# Contacts between a three-helix minibinder and a bacterial slr1659 superfamily regulator

## The covered surface

The binder covers a face of the target where an apolar strip (I64, A68, I72, L100, L103) lies between a cluster of serines (S28, S61, S62) and several basic residues (R75, K95, K102). The target is an slr1659 superfamily regulator from bacteria, possibly one domain of a longer protein. The structures described here, and every gain, loss or absence of effect, are computational estimates, not measurements.

Target sequence: MEIKTNEFQAWSVGTEIHLEGAMRLAGSDAYAPIYALMIDVLNKAKSSVTMNLSNLEYLNSSGINMIAKFTIEVRKRESLHLTIKGSDQIPWQNKSLRNLKKLLPELDLLIQ

The starting design is a 76-residue minibinder. Helix 3 supplies most of its modelled interface: F60 and L57 lie on the apolar strip, Q64 hydrogen-bonds to S96 and N99, and D53, D63 and D71 form salt bridges with basic residues. On helix 2, N36 and N40 hydrogen-bond to the serines.

Starting design: MKKITREQLEAIVEKWLDNGIVKEEDIPKALEILENALDNVEGFDPDNEKDIDLHALVEFLVDQAKNQYEDWKEAQ

Here is the predicted structure of the unmutated complex.
Amino acid sequence: MEIKTNEFQAWSVGTEIHLEGAMRLAGSDAYAPIYALMIDVLNKAKSSVTMNLSNLEYLNSSGINMIAKFTIEVRKRESLHLTIKGSDQIPWQNKSLRNLKKLLPELDLLIQ
Amino acid sequence: MKKITREQLEAIVEKWLDNGIVKEEDIPKALEILENALDNVEGFDPDNEKDIDLHALVEFLVDQAKNQYEDWKEAQ
Repeated sequence: MEIKTNEFQAWSVGTEIHLEGAMRLAGSDAYAPIYALMIDVLNKAKSSVTMNLSNLEYLNSSGINMIAKFTIEVRKRESLHLTIKGSDQIPWQNKSLRNLKKLLPELDLLIQ
Repeated sequence: MKKITREQLEAIVEKWLDNGIVKEEDIPKALEILENALDNVEGFDPDNEKDIDLHALVEFLVDQAKNQYEDWKEAQ
């Protein structure tokens, strides 16, 4: 599955979710197709999901809300493991991604 | 479902003021940042302790807003 615009791209391969570019969508309804892509991966996964954010240069507050909701859904499944790959060169990611461990203590963060 | 009320936002910023996180002159900006961070939250009742997922989401988003205020203040 793939969603692509001039500003961003979202796609999945197996149990890996990729979000890249700059996501500035207005409100949760605009993010719904991207959230649906992520949930589809989660529903099909047997043991683990990886979310690669290492090229997601910008994410607005509605997008951060989407990531948080997804993380809570992973927690609710109890049988799944989540890895998030990020970049320490991308300003929003250092604080925001580390805060996700408050929602899911078992989260593996690979911020490089 | 009801959105986060203005009164709920003001209560959070009042705690930030009391704890020295926000300066009094920046209260309008802190409210703006917090309102934007919580704009997509619906049905939050601080007295409903059984909705642990919604409480966890709100706590996370409040922390995000706090970080955004601090980044904004540092850039001033």

## Helix 3 over the apolar strip

The first variant carries F60V. In the parent, here the starting design, F60 sits on helix 3 and packs against I64, A68, N99, L100 and L103. Bearing the F60V substitution, the binder is predicted to bind the target less strongly, so the parent is retained. The model gives no reliable placement for V60. Valine is smaller and not aromatic, and probably fills this broad apolar site less well.

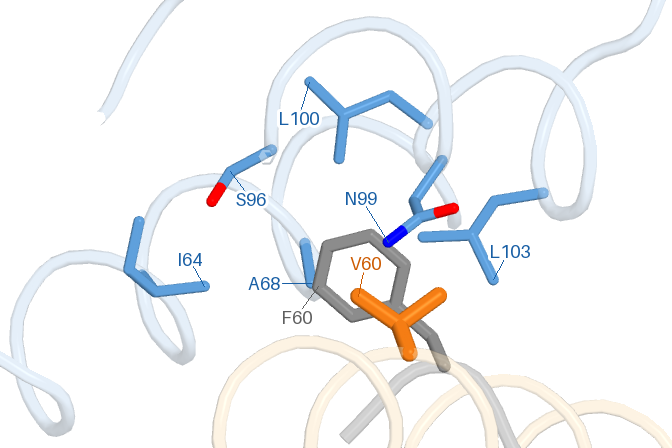
Close-up of F60V, with the old side chain in gray, the new one in orange and target residues I64, A68, S96, N99, L100 and L103 in blue. Here and below, any dashes link polar atoms that lie close in one sampled model; the discussion ignores those that don't recur across predictions.

The next variant carries D53L, also on helix 3. D53 packs on I72 and K76 and forms salt bridges with R75 and K76. D53L renders the binder more potent at binding the target, by prediction, and becomes the new parent. L53 packs on I72 and R75. The pose shifts: W16 and L17 of helix 1 gain backbone hydrogen bonds to N65, while N36 and N40 lose hydrogen bonds to S61 and S28. Leucine presumably suits apolar I72 better than a charged side chain does.

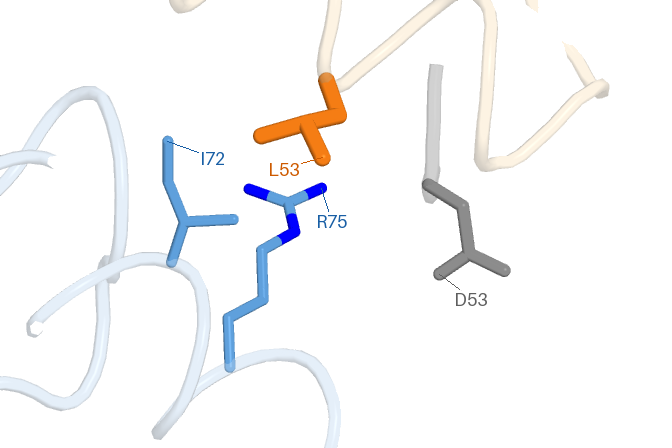
Close-up of D53L, the old binder laid onto the new pose, with target residues I72 and R75.

L57A + N67D changes two helix 3 positions. L57 packs on I72 and L103; N67 packs on K95 and hydrogen-bonds to its backbone. The annotation for the pair is affinity-reducing, again a prediction, and the parent stands. A57 makes only slight contact with L103, while D67 stays against K95 and hydrogen-bonds to N99. Elsewhere, the salt bridge from E49 to R75 disappears. Alanine's small side chain may leave the apolar strip less covered, but the pair does not show how much each substitution contributes.

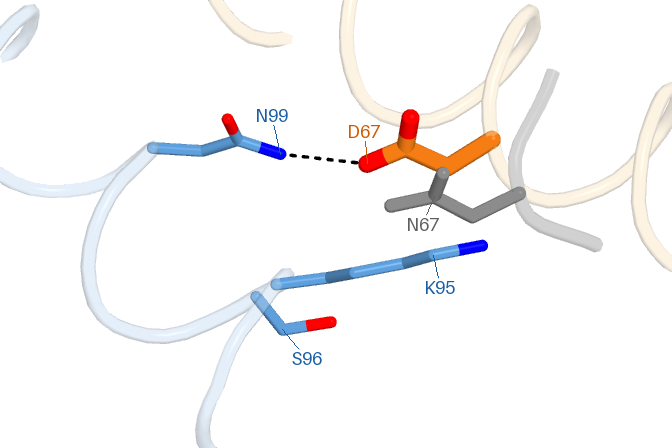
Close-up of N67D in the L57A + N67D variant, with target residues K95, S96 and N99.

## Helix 2 and the K95 end of helix 3

N36K returns to helix 2, where N36 has had no steady target contact since the pose shifted. N36K has no predicted effect on binding, and the parent is unchanged. K36 also lacks a steady contact, which plausibly explains why even a new positive charge matters little here.

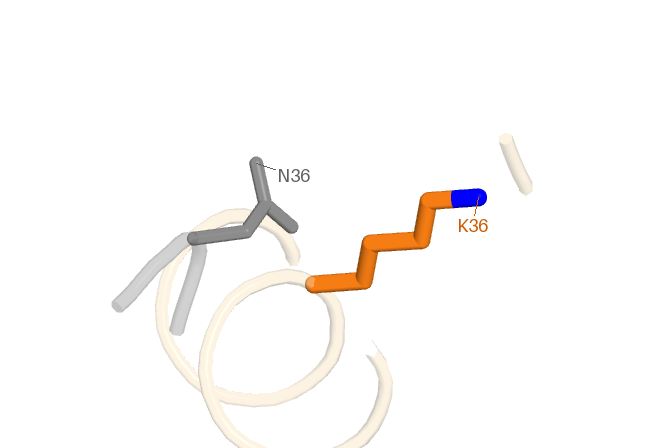
Close-up of N36K, with no target residue close enough to be drawn.

N67D is next taken alone, replacing the asparagine that packs on K95 and hydrogen-bonds to its backbone. Following N67D, the target is predicted to be bound worse than by the parent, which is kept. D67 still packs on K95, but the hydrogen bond is gone, as is the packing of E59 on K102. Despite its negative charge, D67 forms no modelled salt bridge with K95, so the lost hydrogen bond may go uncompensated.

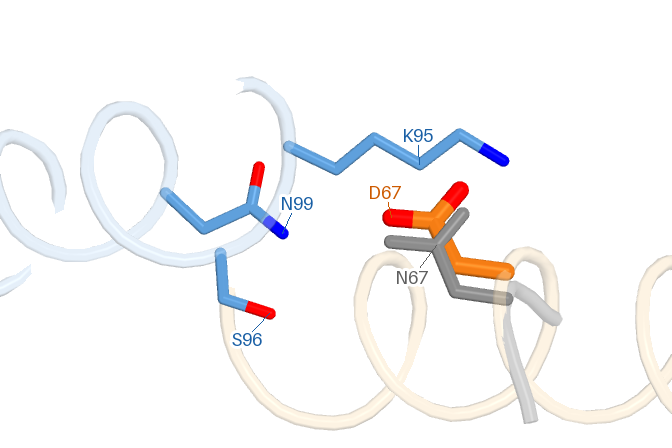
Close-up of N67D, with target residues K95, S96 and N99.

A56S + N67D pairs that substitution with a change at A56, a helix 3 residue that only grazes K102 and L103. Per the model, the pair probably lowers affinity for the target, and the parent remains. S56 makes similarly slight contacts, now also with R75. D67 hydrogen-bonds to N99, yet the E49 salt bridge with R75 is lost. N67D alone is also predicted to weaken binding, so it may account for the result; the effect of A56S stays unresolved.

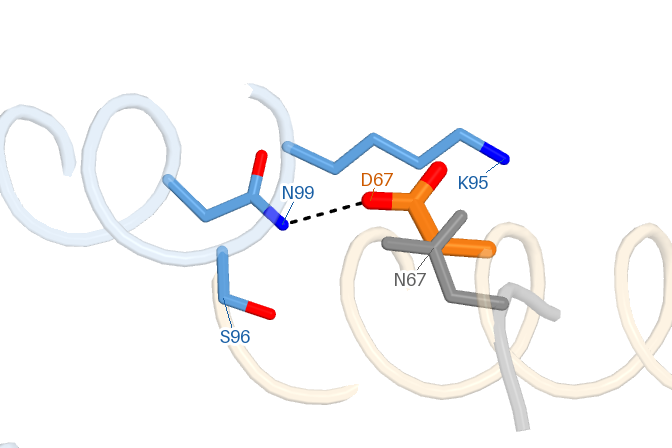
Close-up of N67D in the A56S + N67D variant, with target residues K95, S96 and N99.

## The helix 1 edge

G20N alters the loop after helix 1, where G20 lies near N65 with little contact. Bearing the G20N substitution, the binder is predicted to bind the target with unchanged strength, and the parent is not replaced. N20 hydrogen-bonds to S61 and packs on S61 and S62. The contacts do not explain why these additions bring no predicted gain.

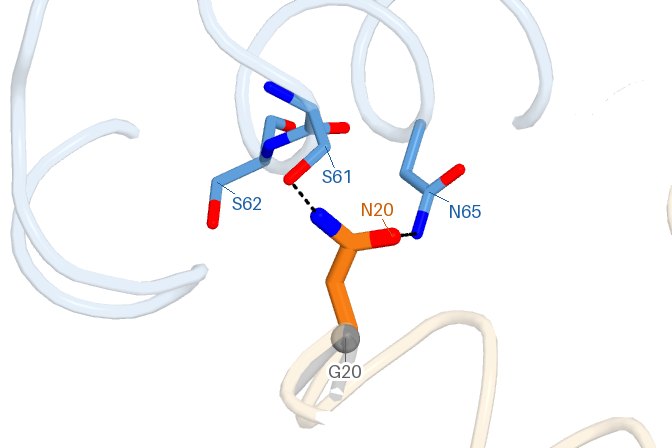
Close-up of G20N, with target residues S61, S62 and N65.

L17P affects helix 1 itself. L17 packs on N65 and its backbone hydrogen-bonds to the same residue. L17P renders the binder far less potent at binding the target, according to the prediction, and is not carried forward. P17 still packs on N65, but the backbone hydrogen bonds from positions 16 and 17 are both lost. Proline fits poorly within a helix and probably disturbs this edge.

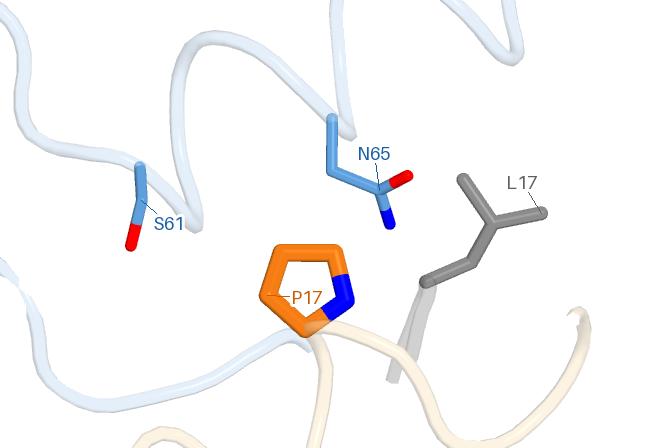
Close-up of L17P, the old binder laid onto the new pose, with target residues S61 and N65.

## Helix 3 from R75 to K95

E49Y + L57F again involves two helix 3 residues: E49, in a salt bridge with R75, and L57, packed on I72 and L103. The annotation is strongly affinity-reducing, as a prediction, and the parent holds. Neither new side chain has a dependable modelled position. Tyrosine lacks the negative charge that pairs with R75, which may contribute, but the two effects cannot be separated.

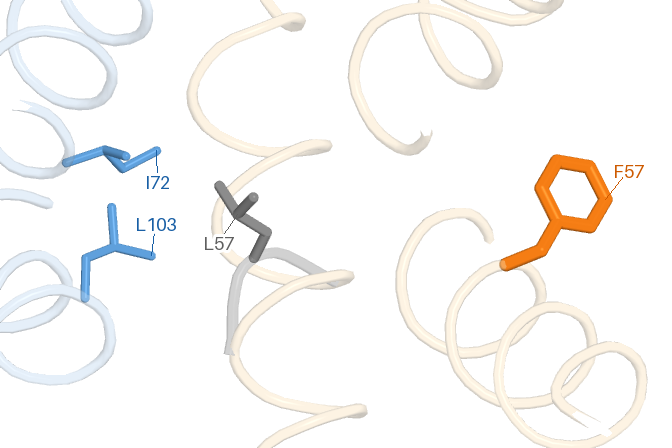
Close-up of L57F in the E49Y + L57F variant, laid onto the earlier design's pose, with target residues I72 and L103.

L31V + N67F combines a helix 2 residue that has no steady target contact with the asparagine beside K95. The pair is predicted to improve binding greatly and becomes the new parent. V31 still has no steady contact, whereas F67 packs on K95 and N99, without the former hydrogen bond. D18 gains a hydrogen bond to S28, the I21 backbone gains one to S61, and F60 gains packing on I64. Phenylalanine's larger aromatic surface is a likely contributor, although L31V has not been tested separately.

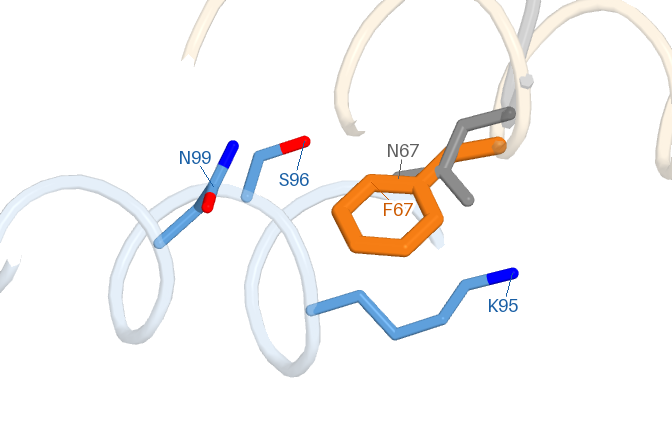
Close-up of N67F in the L31V + N67F variant, with target residues K95, S96 and N99.

D63P replaces the helix 3 aspartate that forms a salt bridge with K102. Following D63P, the target is predicted to be bound far worse than by the parent, which is retained. P63 has only marginal contact with N99 and K102, and the hydrogen bond from the I21 backbone to S61 is lost. Proline removes the charge and also fits poorly in a helix, so either effect could be responsible.

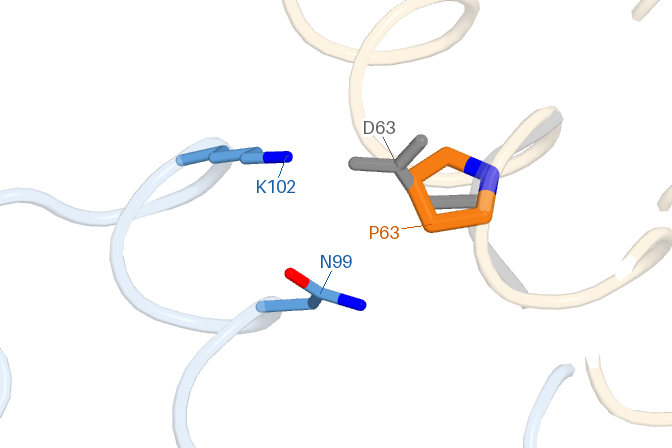
Close-up of D63P, with target residues N99 and K102.

## Helix 1 and helix 3 on either side

D18T + L53V changes both helices. D18 hydrogen-bonds to S28 through its side chain and its backbone; L53 packs on I72 and R75. Per the model, the pair probably does not alter affinity for the target, and the parent stays in place. T18 keeps only the backbone hydrogen bond, while V53 retains both packing partners. Valine, like leucine, is apolar, which may be why it is tolerated beside I72.

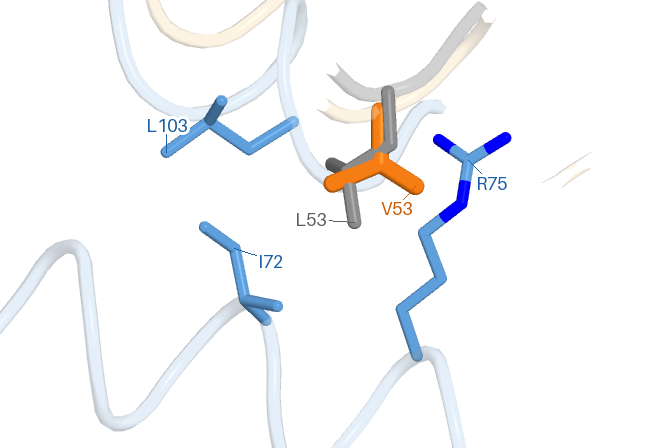
Close-up of L53V in the D18T + L53V variant, with target residues I72, R75 and L103.

L17Q revisits the helix 1 leucine that packs on N65 and reaches it through a backbone hydrogen bond. Bearing the L17Q substitution, the binder is predicted to bind the target far less strongly, and the parent is kept. The pose shifts, Q17 has no steady contact, and the hydrogen bonds from W16 and D18 vanish too. A polar side chain is probably a poor replacement for leucine here.

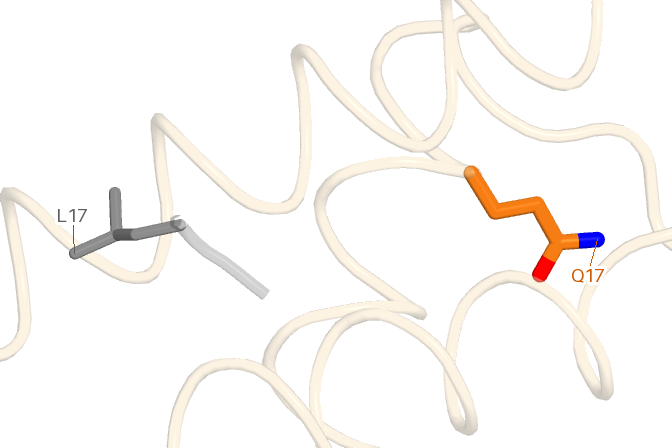
Close-up of L17Q, the old binder laid onto the new pose, with no target residue close enough to be drawn.

## The middle of helix 3

L61K concerns a helix 3 residue with only slight contact to N65. L61K renders the binder far less potent at binding the target, by prediction, so the parent is unchanged. K61 touches N65 just as lightly, but W16 and L17 lose their contacts with it. The local contacts do not explain so large an effect; a charge replacing an apolar side chain may disturb the binder's own packing.

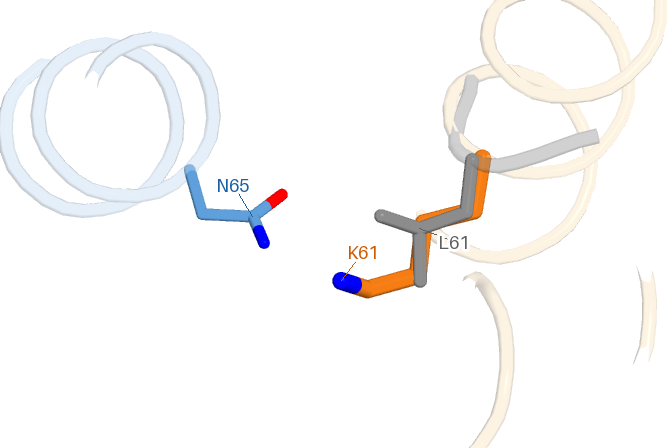
Close-up of L61K, with target residue N65.

E49S isolates the position that pairs with R75. The annotation is strongly affinity-reducing, once more a prediction, and the substitution is dropped. S49 has no steady target contact, and helix 1 again loses its contacts with N65. Serine carries no charge to pair with R75, a likely part of the cost.

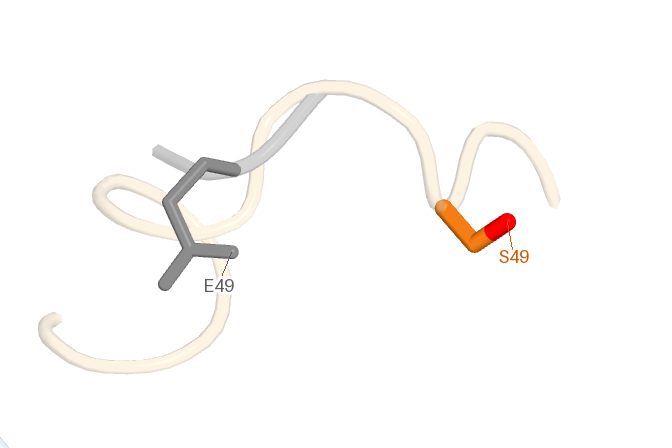
Close-up of E49S, the old binder laid onto the new pose, with no target residue close enough to be drawn.

Q64A removes a side chain that packs on I64, S96 and N99 and hydrogen-bonds to S96 and N99. Q64A is predicted to weaken binding greatly, and the parent stands. A64 only skims I64 and S96. E59 gains a salt bridge with K102, but this evidently does not compensate in the model. Alanine is too short and apolar to replace glutamine's hydrogen bonds, the probable reason for the loss.

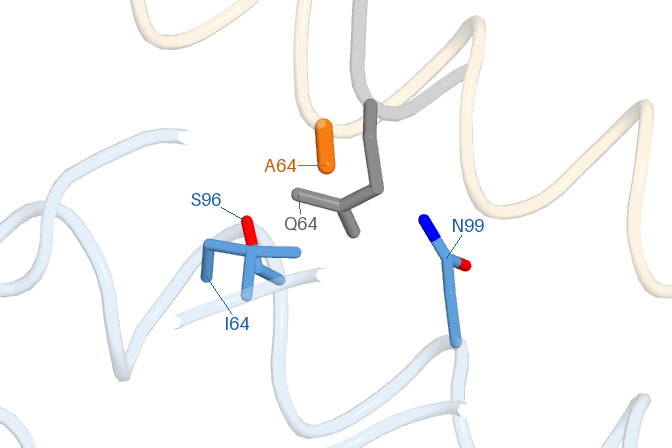
Close-up of Q64A, with target residues I64, S96 and N99.

The best design is therefore the parent carrying L31V, D53L and N67F, with predicted binding far stronger than that of the starting design.

Final design: MKKITREQLEAIVEKWLDNGIVKEEDIPKAVEILENALDNVEGFDPDNEKDILLHALVEFLVDQAKFQYEDWKEAQ

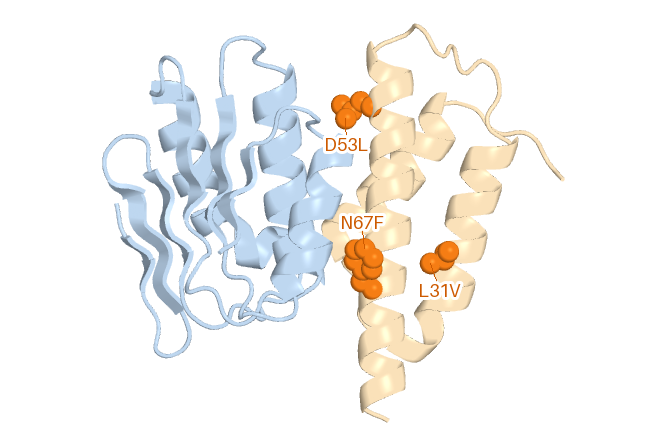
The whole final complex, with the target in pale blue, the binder in pale orange and the side chains that differ from the start as orange spheres.

## What this target wants from a binder

The predictions favor a helix 3 that fills the apolar strip and meets the charges around it. Position 60 calls for a large aromatic side chain over I64, A68, L100 and L103. Position 53 favors an apolar one beside I72: leucine outperforms aspartate, and valine appears tolerated. Leucine at 57 looks worth keeping, though its replacements were tested only in pairs. At 67, aspartate is unfavorable, and phenylalanine over K95 and N99 is promising, with the caveat that it arrived together with L31V.

Polar and charged partners matter too. Glutamine at 64 serves S96 and N99, and an acidic residue at 49 suits R75. An acid at 63 plausibly suits K102, although proline is the only replacement tested there. The D71 salt bridge with K95 is untested.

On helix 1, leucine at 17 is best preserved, since both proline and glutamine are predicted to be very costly. Positions 20 and 36 seem more permissive. The features to avoid are proline within the helices, a lysine at 61, and small side chains at 60 or 64.